# Swapping residues in a nanobody against a HigA2-like protein

The target was a HigA2-like helix-turn-helix domain-containing protein from Halomonas.

Target sequence: MSTASHTCHTDPSDPPPRRCPDLDVRDLEQRTRLMRIITRLIALSDLGNRDIARRAGLPMQKVSDLLAGRLEQLTIDELRTLRRTIDPELTSS

Starting nanobody, numbered sequentially along the chain: QVQLQESGGGLVQAGGSLRLSCAASGNTGSIVVVGWYRQAPGKERELVASIWRSGRTKYADSVKGRFTISRDNAKNTVYLQMNSLKPEDTAVYYCAAYAPDYGSSYEDDDGYSMYWGQGTQVTVSS

This is the structural model for those sequences.
């Protein structure tokens, strides 16, 4: 099946649309970097997915989506929230 | 930048003990978590134990009850006490610190890096 990336308008006289996956390279790079950081922090932690989701105020499905690499299912703000949730300076009680 | 220097590896008989040390230098206050990893020949590198700035720890199931990770904040050093060693524990042991990487961007506090030591060989003979 074709990906949604091939539905983007490619008029050369216009700037590329920001929401087209092929044209949002900076957004993809930031999401990928955040995903790598969060995944590593989770692996180093003794926190389960339920605990992470609860602390972040997000549905467990979002944590599952992140771990499965489905980054289009999370916003940048959700990814930043997840990172701060796992950061020991922000999660000490 | 963070630099790590491991020590304490060597040859030991099964049932013996070793204590690995990981001395950190540079911007040590930025370190979020320190982990000990190991890599045996033909196997992937695996997390053995970690210690967070808060003092929380995690252990691989294969080492629980035998290994203890600890930290001396005054010396900026993390230790791995390895007791009841088995031939299966034979591996190169790596210390790693997870800390912000300010070198790639001033305005992007999302950047973190793993800083790795050189590794120290632990060999457990039967």
């Amino acid at each position: 099946m074709s990906t949604a990336s091939h539905t983007c308008h490619t008029d050369p006289s216009d700037p590329p649309p920001r929401r087209c996956p092929d044209l949002d390279v900076r957004d993809l790079e930031q999401r990928t970097r955040l995903m790598r950081i969060i995944t590593r922090l989770i692996a180093l932690s003794d926190l389960g997915n339920r605990d992470i989701a609860r602390r972040a105020g997000l549905p467990m499905q979002k944590v599952s989506d992140l771990l499965a690499g489905r980054l289009e299912q999370l916003t940048i703000d959700e990814l930043r929230t997840l990172r701060r949730t796992i950061d020991p300076e922000l999660t000490s009680s | 930048q963070v630099q790590l220097q491991e020590s304490g590896g060597g040859l030991v008989q099964a049932g013996g003990s070793l204590r690995l040390s990981c001395a950190a230098s540079g911007n040590t206050g930025s370190i979020v978590v320190v982990g000990w990893y190991r890599q045996a020949p033909g196997k992937e590198r695996e997390l053995v134990a970690s210690i967070w700035r808060s003092g929380r720890t995690k252990y691989a199931d294969s080492v629980k009850g035998r290994f203890t990770i600890s930290r001396d904040n005054a010396k900026n050093t993390v230790y791995l006490q390895m007791n009841s060693l088995k031939p299966e524990d034979t591996a190169v042991y790596y210390c790693a610190a997870y800390a912000p990487d300010y070198g790639s961007s001033y305005e992007d506090d999302d950047g973190y890096s793993m800083y790795w030591g050189q590794g120290t060989q632990v060999t457990v003979s039967s």

The structures, and every call on whether a swap helped, hurt or left binding alone, came from computation rather than measurement.

## Trial 1: M114W

The M114W variant's predicted binding fell short of the starting design's. Met114, in the nanobody's CDR3, had rested against the target's Arg40. With tryptophan there, no reliable pose emerged, perhaps because a rigid indole could not fit where a flexible methionine had. The starting design remained the baseline.

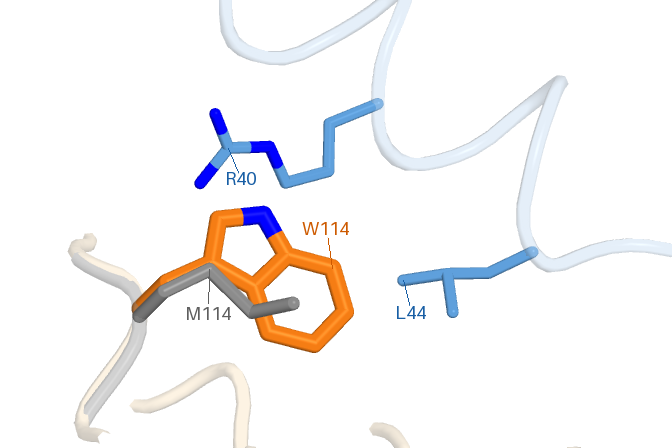
M114W laid onto the earlier pose, with the old side chain gray, the new one orange, and target Arg40 and Leu44 blue. Each close-up shows one of several predicted models, with close polar atoms joined by dashes; the description keeps to bonds found in a majority of the models.

## Trial 2: D109S

Put simply, D109S was predicted to make the binder stick more tightly, and it became the baseline. Asp109 in CDR3 had formed salt bridges with target Arg80 and Arg83, plus a backbone hydrogen bond to the latter. Serine made no lasting contact. Elsewhere, though, binder Arg56 gained a salt bridge to target Asp46, and binder Tyr98 reached target Leu44. Releasing the loop may have let the rest settle better.

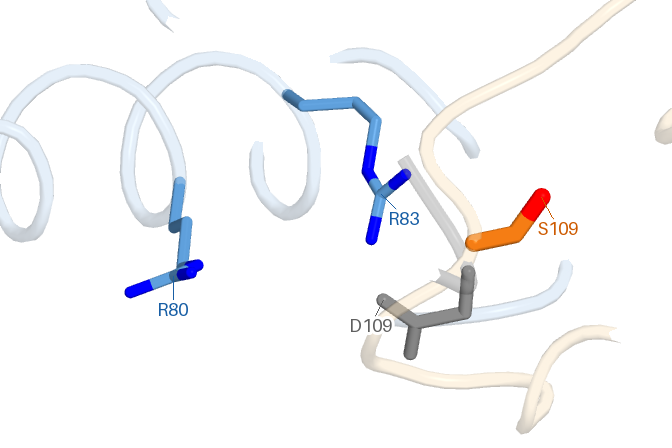
D109S with target Arg80 and Arg83.

## Trial 3: R56G, Y106F, Y112G

Here's what R56G, Y106F and Y112G did together: they lowered predicted affinity, and were dropped. Arg56 in CDR2 had paired with target Asp46, despite the like-charged Arg55 nearby. In CDR3, Tyr112 had leaned on target Ile37 and hydrogen-bonded to Asp87, while Tyr106 only grazed the target. The variant had no dependable pose. Stripping away those useful side chains was a plausible cause, but no swap was tested alone.

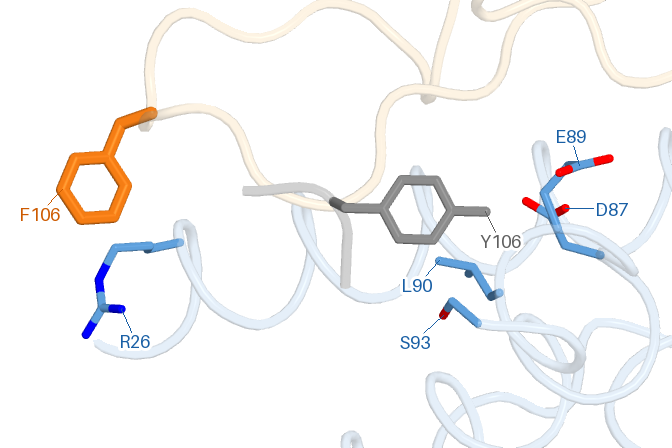
Y106F laid onto the earlier pose, with target Asp87, Glu89, Leu90 and Ser93.

## Trial 4: V33I, R56K, Y112H

The V33I, R56K and Y112H variant trailed the baseline badly in predicted binding and was discarded. Val33 in CDR1 had sat against target Leu44, and binder Arg56 and Tyr112 had held target Asp46 and Asp87, respectively. Isoleucine stayed hydrophobic, lysine positive and histidine aromatic, yet the complex could not be modelled with confidence. Shape may have mattered as much as chemical class.

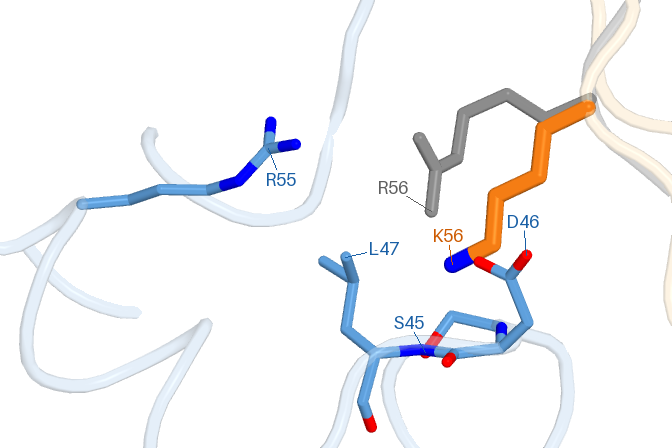
R56K laid onto the earlier pose, with target Ser45, Asp46, Leu47 and Arg55.

## Trial 5: Y98F

Put simply, Y98F loosened the binder's predicted grip, so it was not kept. Tyr98 in CDR3 had lain against target Arg40, Leu41 and Leu44. Phenylalanine kept Arg40 and Leu41 but traded Leu44 for Ile37, while binder Tyr112 picked up target Arg83. Losing the hydroxyl may have let the ring drift from Leu44, which several other binder residues also held.

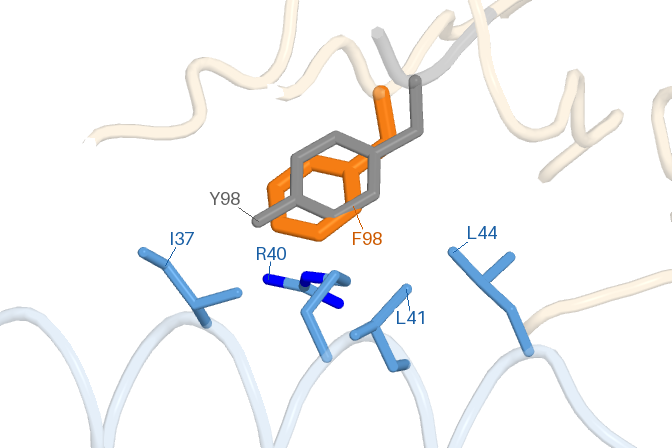
Y98F with target Ile37, Arg40, Leu41 and Leu44.

## Trial 6: V32R

Here's what V32R did: it raised predicted affinity and gave a new baseline. Val32 in CDR1 had hardly reached target Asp87. Arginine lay along Asp87 and Glu89 and formed a salt bridge with Asp87, so a polar, positive side chain apparently suited this acidic loop. Binder Asp110 also gained a salt bridge to target Arg83, and binder Tyr112 met target Leu41.

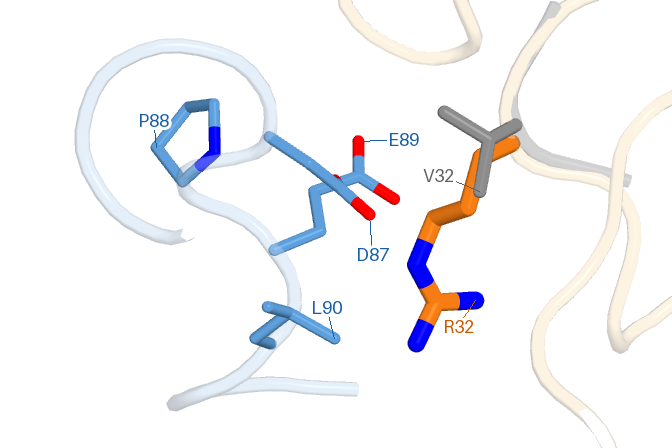
V32R with target Asp87, Pro88, Glu89 and Leu90.

## Trial 7: R32Q

The R32Q variant's computed binding underperformed the baseline, and arginine stayed. Glutamine gave up the contacts with target Asp87 and Glu89, settling against Pro88 instead. Being polar was evidently not enough, and the lost link to Asp87 was the likeliest cost.

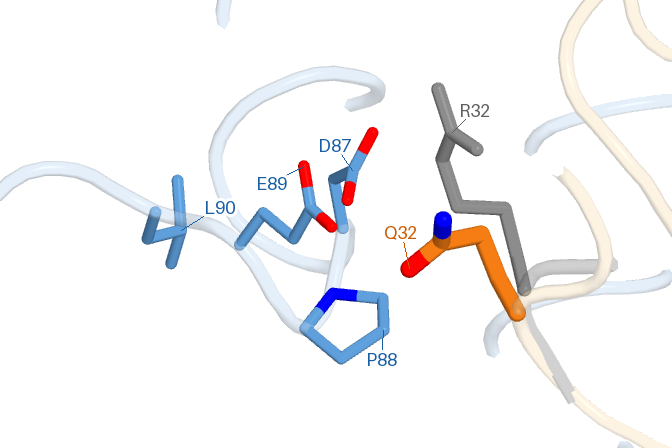
R32Q with target Asp87, Pro88, Glu89 and Leu90.

## Trial 8: R32K, K58R

Put simply, R32K with K58R was expected to stick far less tightly, and neither swap was kept. Binder Arg32 had paired with target Asp87. Lys58 in CDR2 had hydrogen-bonded to the backbone of target Ala43 and Ser45. Both positions stayed positive, but no trustworthy pose resulted. Lysine's compact amine and arginine's flat guanidinium bond in different geometries, which could have mattered at either site.

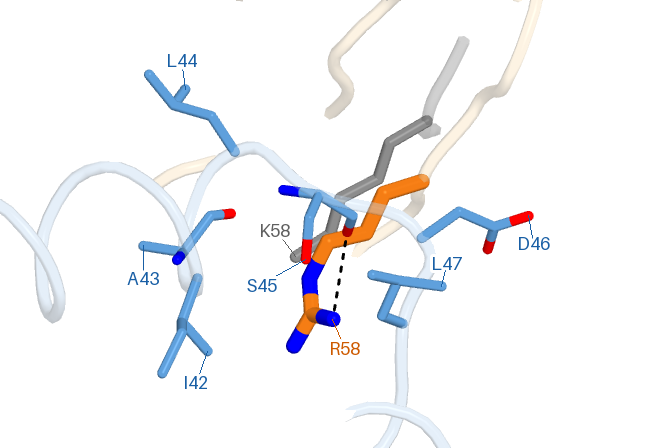
K58R with target Ala43, Leu44, Ser45 and Asp46.

## Trial 9: Y98F, D110E

Here's what Y98F and D110E did: they left predicted affinity about the same, so the baseline stood. This time the binder's Phe98 kept target Leu44 while adding Ile37, which may explain why no net penalty appeared. Glu110 in CDR3 lost the aspartate's salt bridge to target Arg83 and merely brushed Arg33. Binder Tyr112 also let go of target Leu41 and its hydrogen bond to Asp87, and binder Arg53 left target Glu89. Gains and losses may have cancelled.

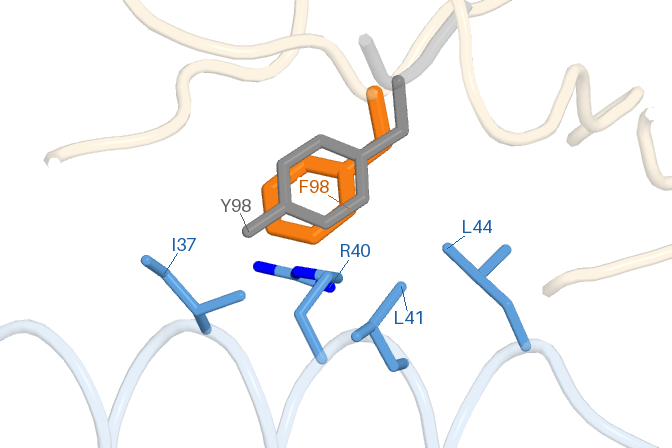
Y98F with target Ile37, Arg40, Leu41 and Leu44.

## Trial 10: M114Y

The M114Y variant's predicted binding fell far below the baseline's, and methionine stayed. Tyrosine kept the contact with target Arg40 and even added Leu44, so the contacts did not explain the drop. Together with the tryptophan result, it suggested that this position tolerated bulky rings poorly.

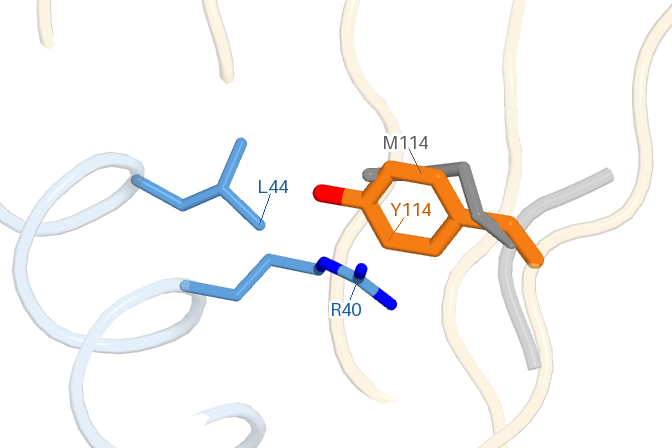
M114Y with target Arg40 and Leu44.

## Trial 11: R32K, M114G

Put simply, R32K plus M114G made the modelled binding much weaker, and the pair was dropped. Binder Lys32 lost the salt bridge to target Asp87 and only skimmed Glu89. Gly114 had no side chain to lay against target Arg40, and binder Asp110 lost its hold on target Arg83. Either swap could have done the damage.

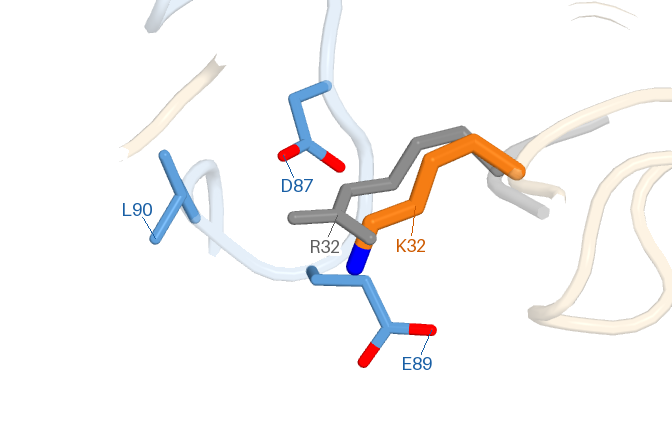
R32K with target Asp87, Glu89 and Leu90.

## Trial 12: T28I, Y102S, G111N

Here's what T28I, Y102S and G111N did: they raised predicted affinity, and all entered the baseline. Binder positions 28 in CDR1 and 102 in CDR3 made no steady contact before or after. Gly111 in CDR3 had just grazed target Arg33 and Ile37, whereas asparagine offered a side chain that rested on Arg33. The pose also shifted, separating binder Asp110 from target Arg83 and binder Tyr112 from target Leu41. The new contact may have helped, but so might indirect changes in loop shape.

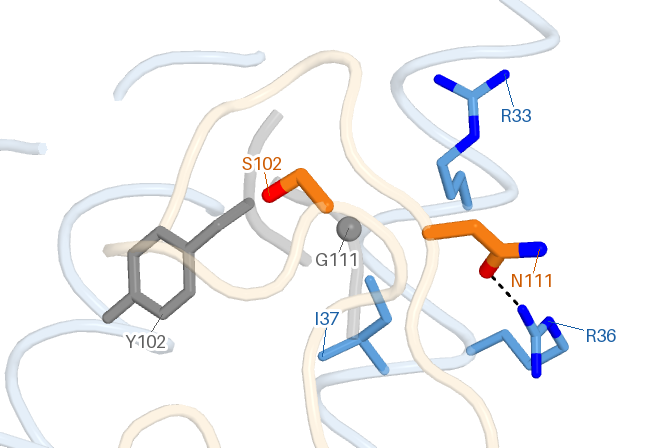
G111N and Y102S with target Arg33, Arg36 and Ile37.

## Trial 13: K58E, S104Y, M114E

The K58E, S104Y and M114E variant lagged far behind the baseline in predicted binding, had no reliable pose, and was discarded. Unlike the binder's lysine, glutamate at 58 could not donate hydrogen bonds to the target backbone, and it might have repelled target Asp46. Binder Met114's contact with target Arg40 was disturbed too, while Ser104 in CDR3 had only brushed target Ser93. The charge reversal was a reasonable but unproven suspect.

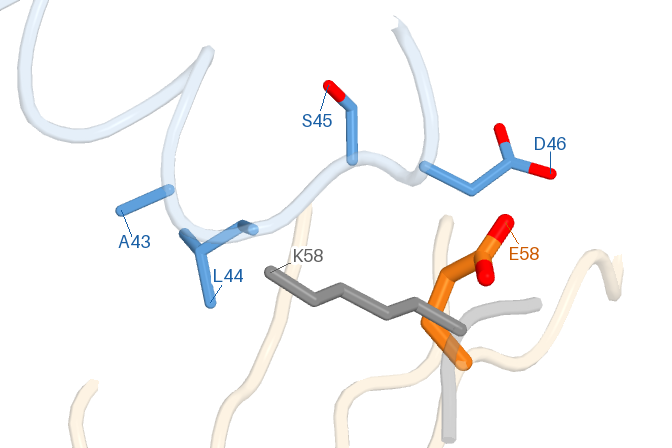
K58E with target Ala43, Leu44, Ser45 and Asp46.

## Trial 14: W52L

Put simply, W52L was predicted to make the binder stick far less tightly, so tryptophan stayed. Trp52 in CDR2 had spanned target Leu41, Leu44, Ser45 and Asp87, and hydrogen-bonded to the Leu44 backbone. Leucine yielded no convincing pose. It was hydrophobic too, but lacked the indole's broad face and NH donor, and both probably mattered.

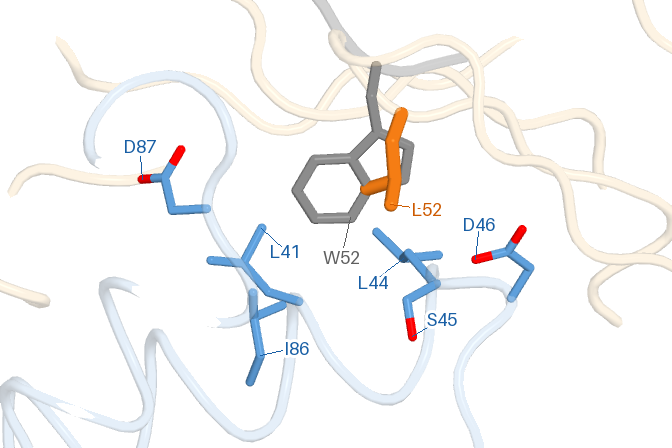
W52L with target Leu41, Leu44, Ser45 and Asp87.

## Trial 15: K58R, D108P, S109Y

Here's what K58R, D108P and S109Y did: they sharply lowered predicted affinity, and none was kept. Binder Lys58 had bonded to the target backbone, Asp108 in CDR3 had paired with target Arg80, and neighbouring Ser109 had just reached target Arg33. The variant could not be placed reliably. Proline may have distorted the loop and tyrosine crowded it, although K58R had now featured in two large losses.

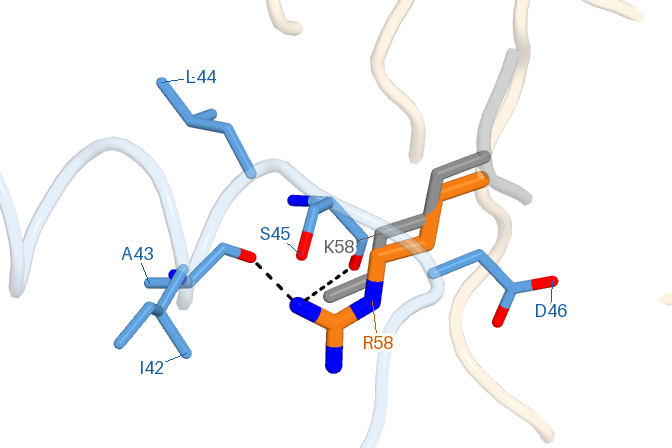
K58R with target Ala43, Leu44, Ser45 and Asp46.

## Trial 16: W52L, N111G

The W52L and N111G variant's computed binding was far poorer than the baseline's, again without a credible pose, and it was set aside. It gave up the binder's tryptophan over target Leu41 and Leu44, and its asparagine against target Arg33. W52L alone had already caused a large drop, so this said little about position 111.

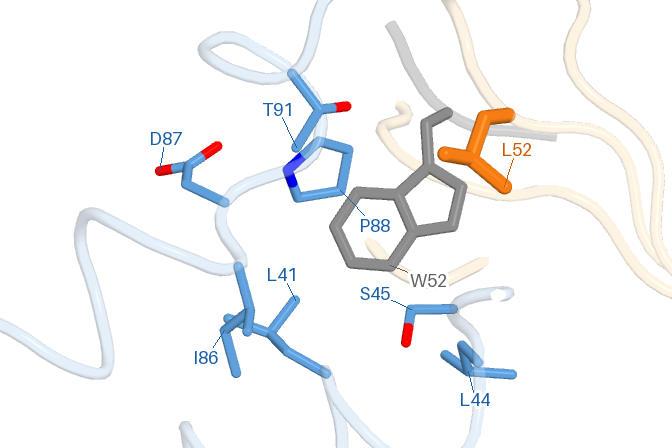
W52L with target Leu41, Leu44, Ser45, Ile86 and Asp87.

## Trial 17: R32S, D110S

Put simply, R32S with D110S tightened predicted binding and became the baseline. Binder Arg32 had held target Asp87 by a salt bridge and the Glu89 backbone by a hydrogen bond. Serine kept a link to Asp87, now a hydrogen bond, while position 110 remained only lightly in touch with the target. Binder Trp52, Arg53 and Tyr112 gained contacts with target Ile86, Leu90 and Leu41, respectively, though binder Asp108 lost its salt bridge to target Arg80. The smaller side chains may have allowed closer hydrophobic packing, but their effects were not separated.

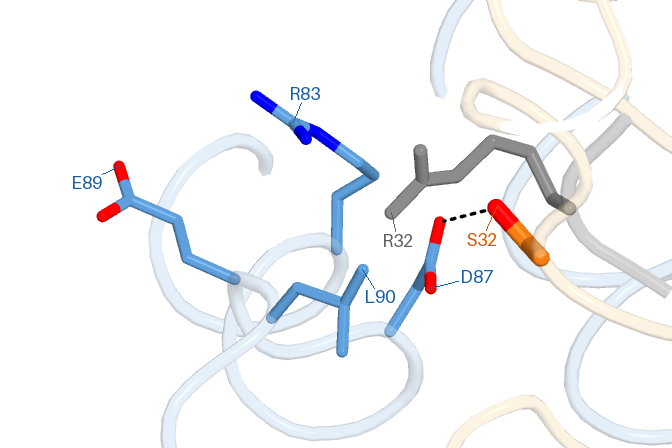
R32S with target Arg83, Asp87, Glu89 and Leu90.

## Trial 18: V33W

Here's what V33W did: it cut predicted affinity steeply, and valine stayed. Tryptophan still touched target Leu44, but the binder's framework Leu47 lost contact with that residue, and binder Ser50 and Trp52 lost their hydrogen bonds to its backbone. The big ring probably wedged the surfaces apart. Binder Asp108's new bonds to target Arg33 and Arg80 did not compensate.

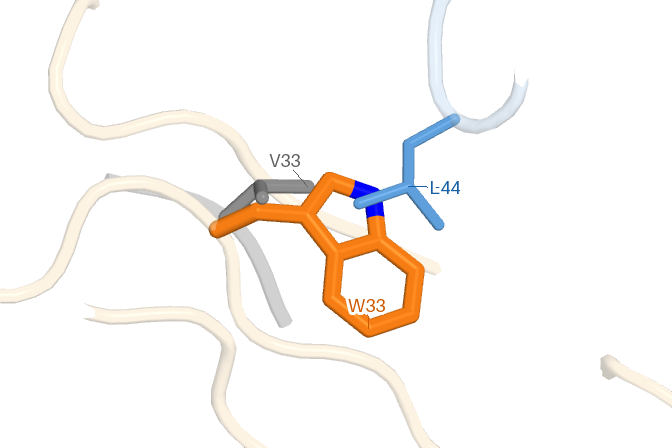
V33W with target Leu44.

## Trial 19: T57E, E107R

The T57E and E107R variant was predicted to bind much more weakly than the baseline and was dropped. Position 57 in CDR2 grazed target Asp46 before and after, while position 107 in CDR3 moved its backbone hydrogen bond from target Arg80 to Arg83. Each swap put a charge near like charges on the target, so repulsion was plausible, though the contacts alone did not account for so large a loss.

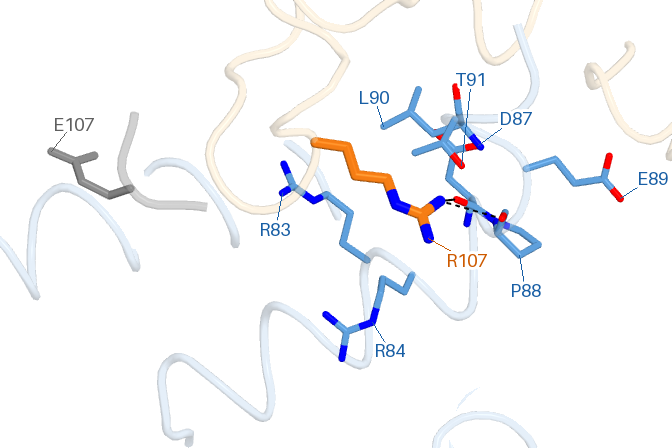
E107R, with the old binder laid onto the new pose, beside target Arg83, Arg84 and Asp87.

## The final design and what this target wants

The best design came from trial 17 and carried T28I, R32S, Y102S, D109S, D110S and G111N. Its predicted binding was far better than the starting design's, with a confidently modelled interface.

Final sequence: QVQLQESGGGLVQAGGSLRLSCAASGNIGSISVVGWYRQAPGKERELVASIWRSGRTKYADSVKGRFTISRDNAKNTVYLQMNSLKPEDTAVYYCAAYAPDSGSSYEDSSNYSMYWGQGTQVTVSS

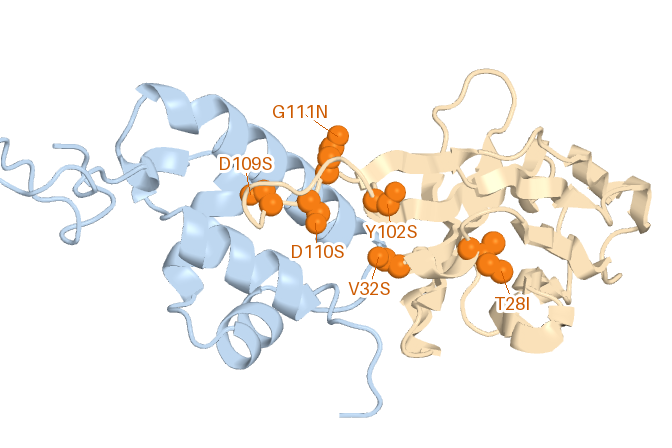
The whole final complex, with the target pale blue, the binder pale orange, and side chains that differ from the start as orange spheres.

The predictions favored a close fit around target Leu41 and Leu44. On the binder, that meant tryptophan at 52, a small hydrophobe at 33, leucine at 47 and a ring at 98, preferably tyrosine. Binder Ser50, Trp52 and Lys58 supplied hydrogen bonds to the target backbone from Ala43 to Ser45, and flexible Met114 suited target Arg40.

Around that core, the favored designs linked binder position 32 to target Asp87 through arginine or serine. They kept binder Arg56 at target Asp46, and binder Tyr112 across target Ile37, Leu41, Arg83 and Asp87. Serine was favored at binder position 109, while Ser110 and Asn111 had support only in combination with other swaps.

The predictions argued against bulky rings at binder positions 33 and 114, leucine at 52 and glutamine at 32. Replacing Arg56, Lys58 or Tyr112 also looked risky, though those swaps were never isolated. Salt bridges to target Arg80 and Arg83 appeared expendable, and were not worth gaining at the expense of the fit around Leu44.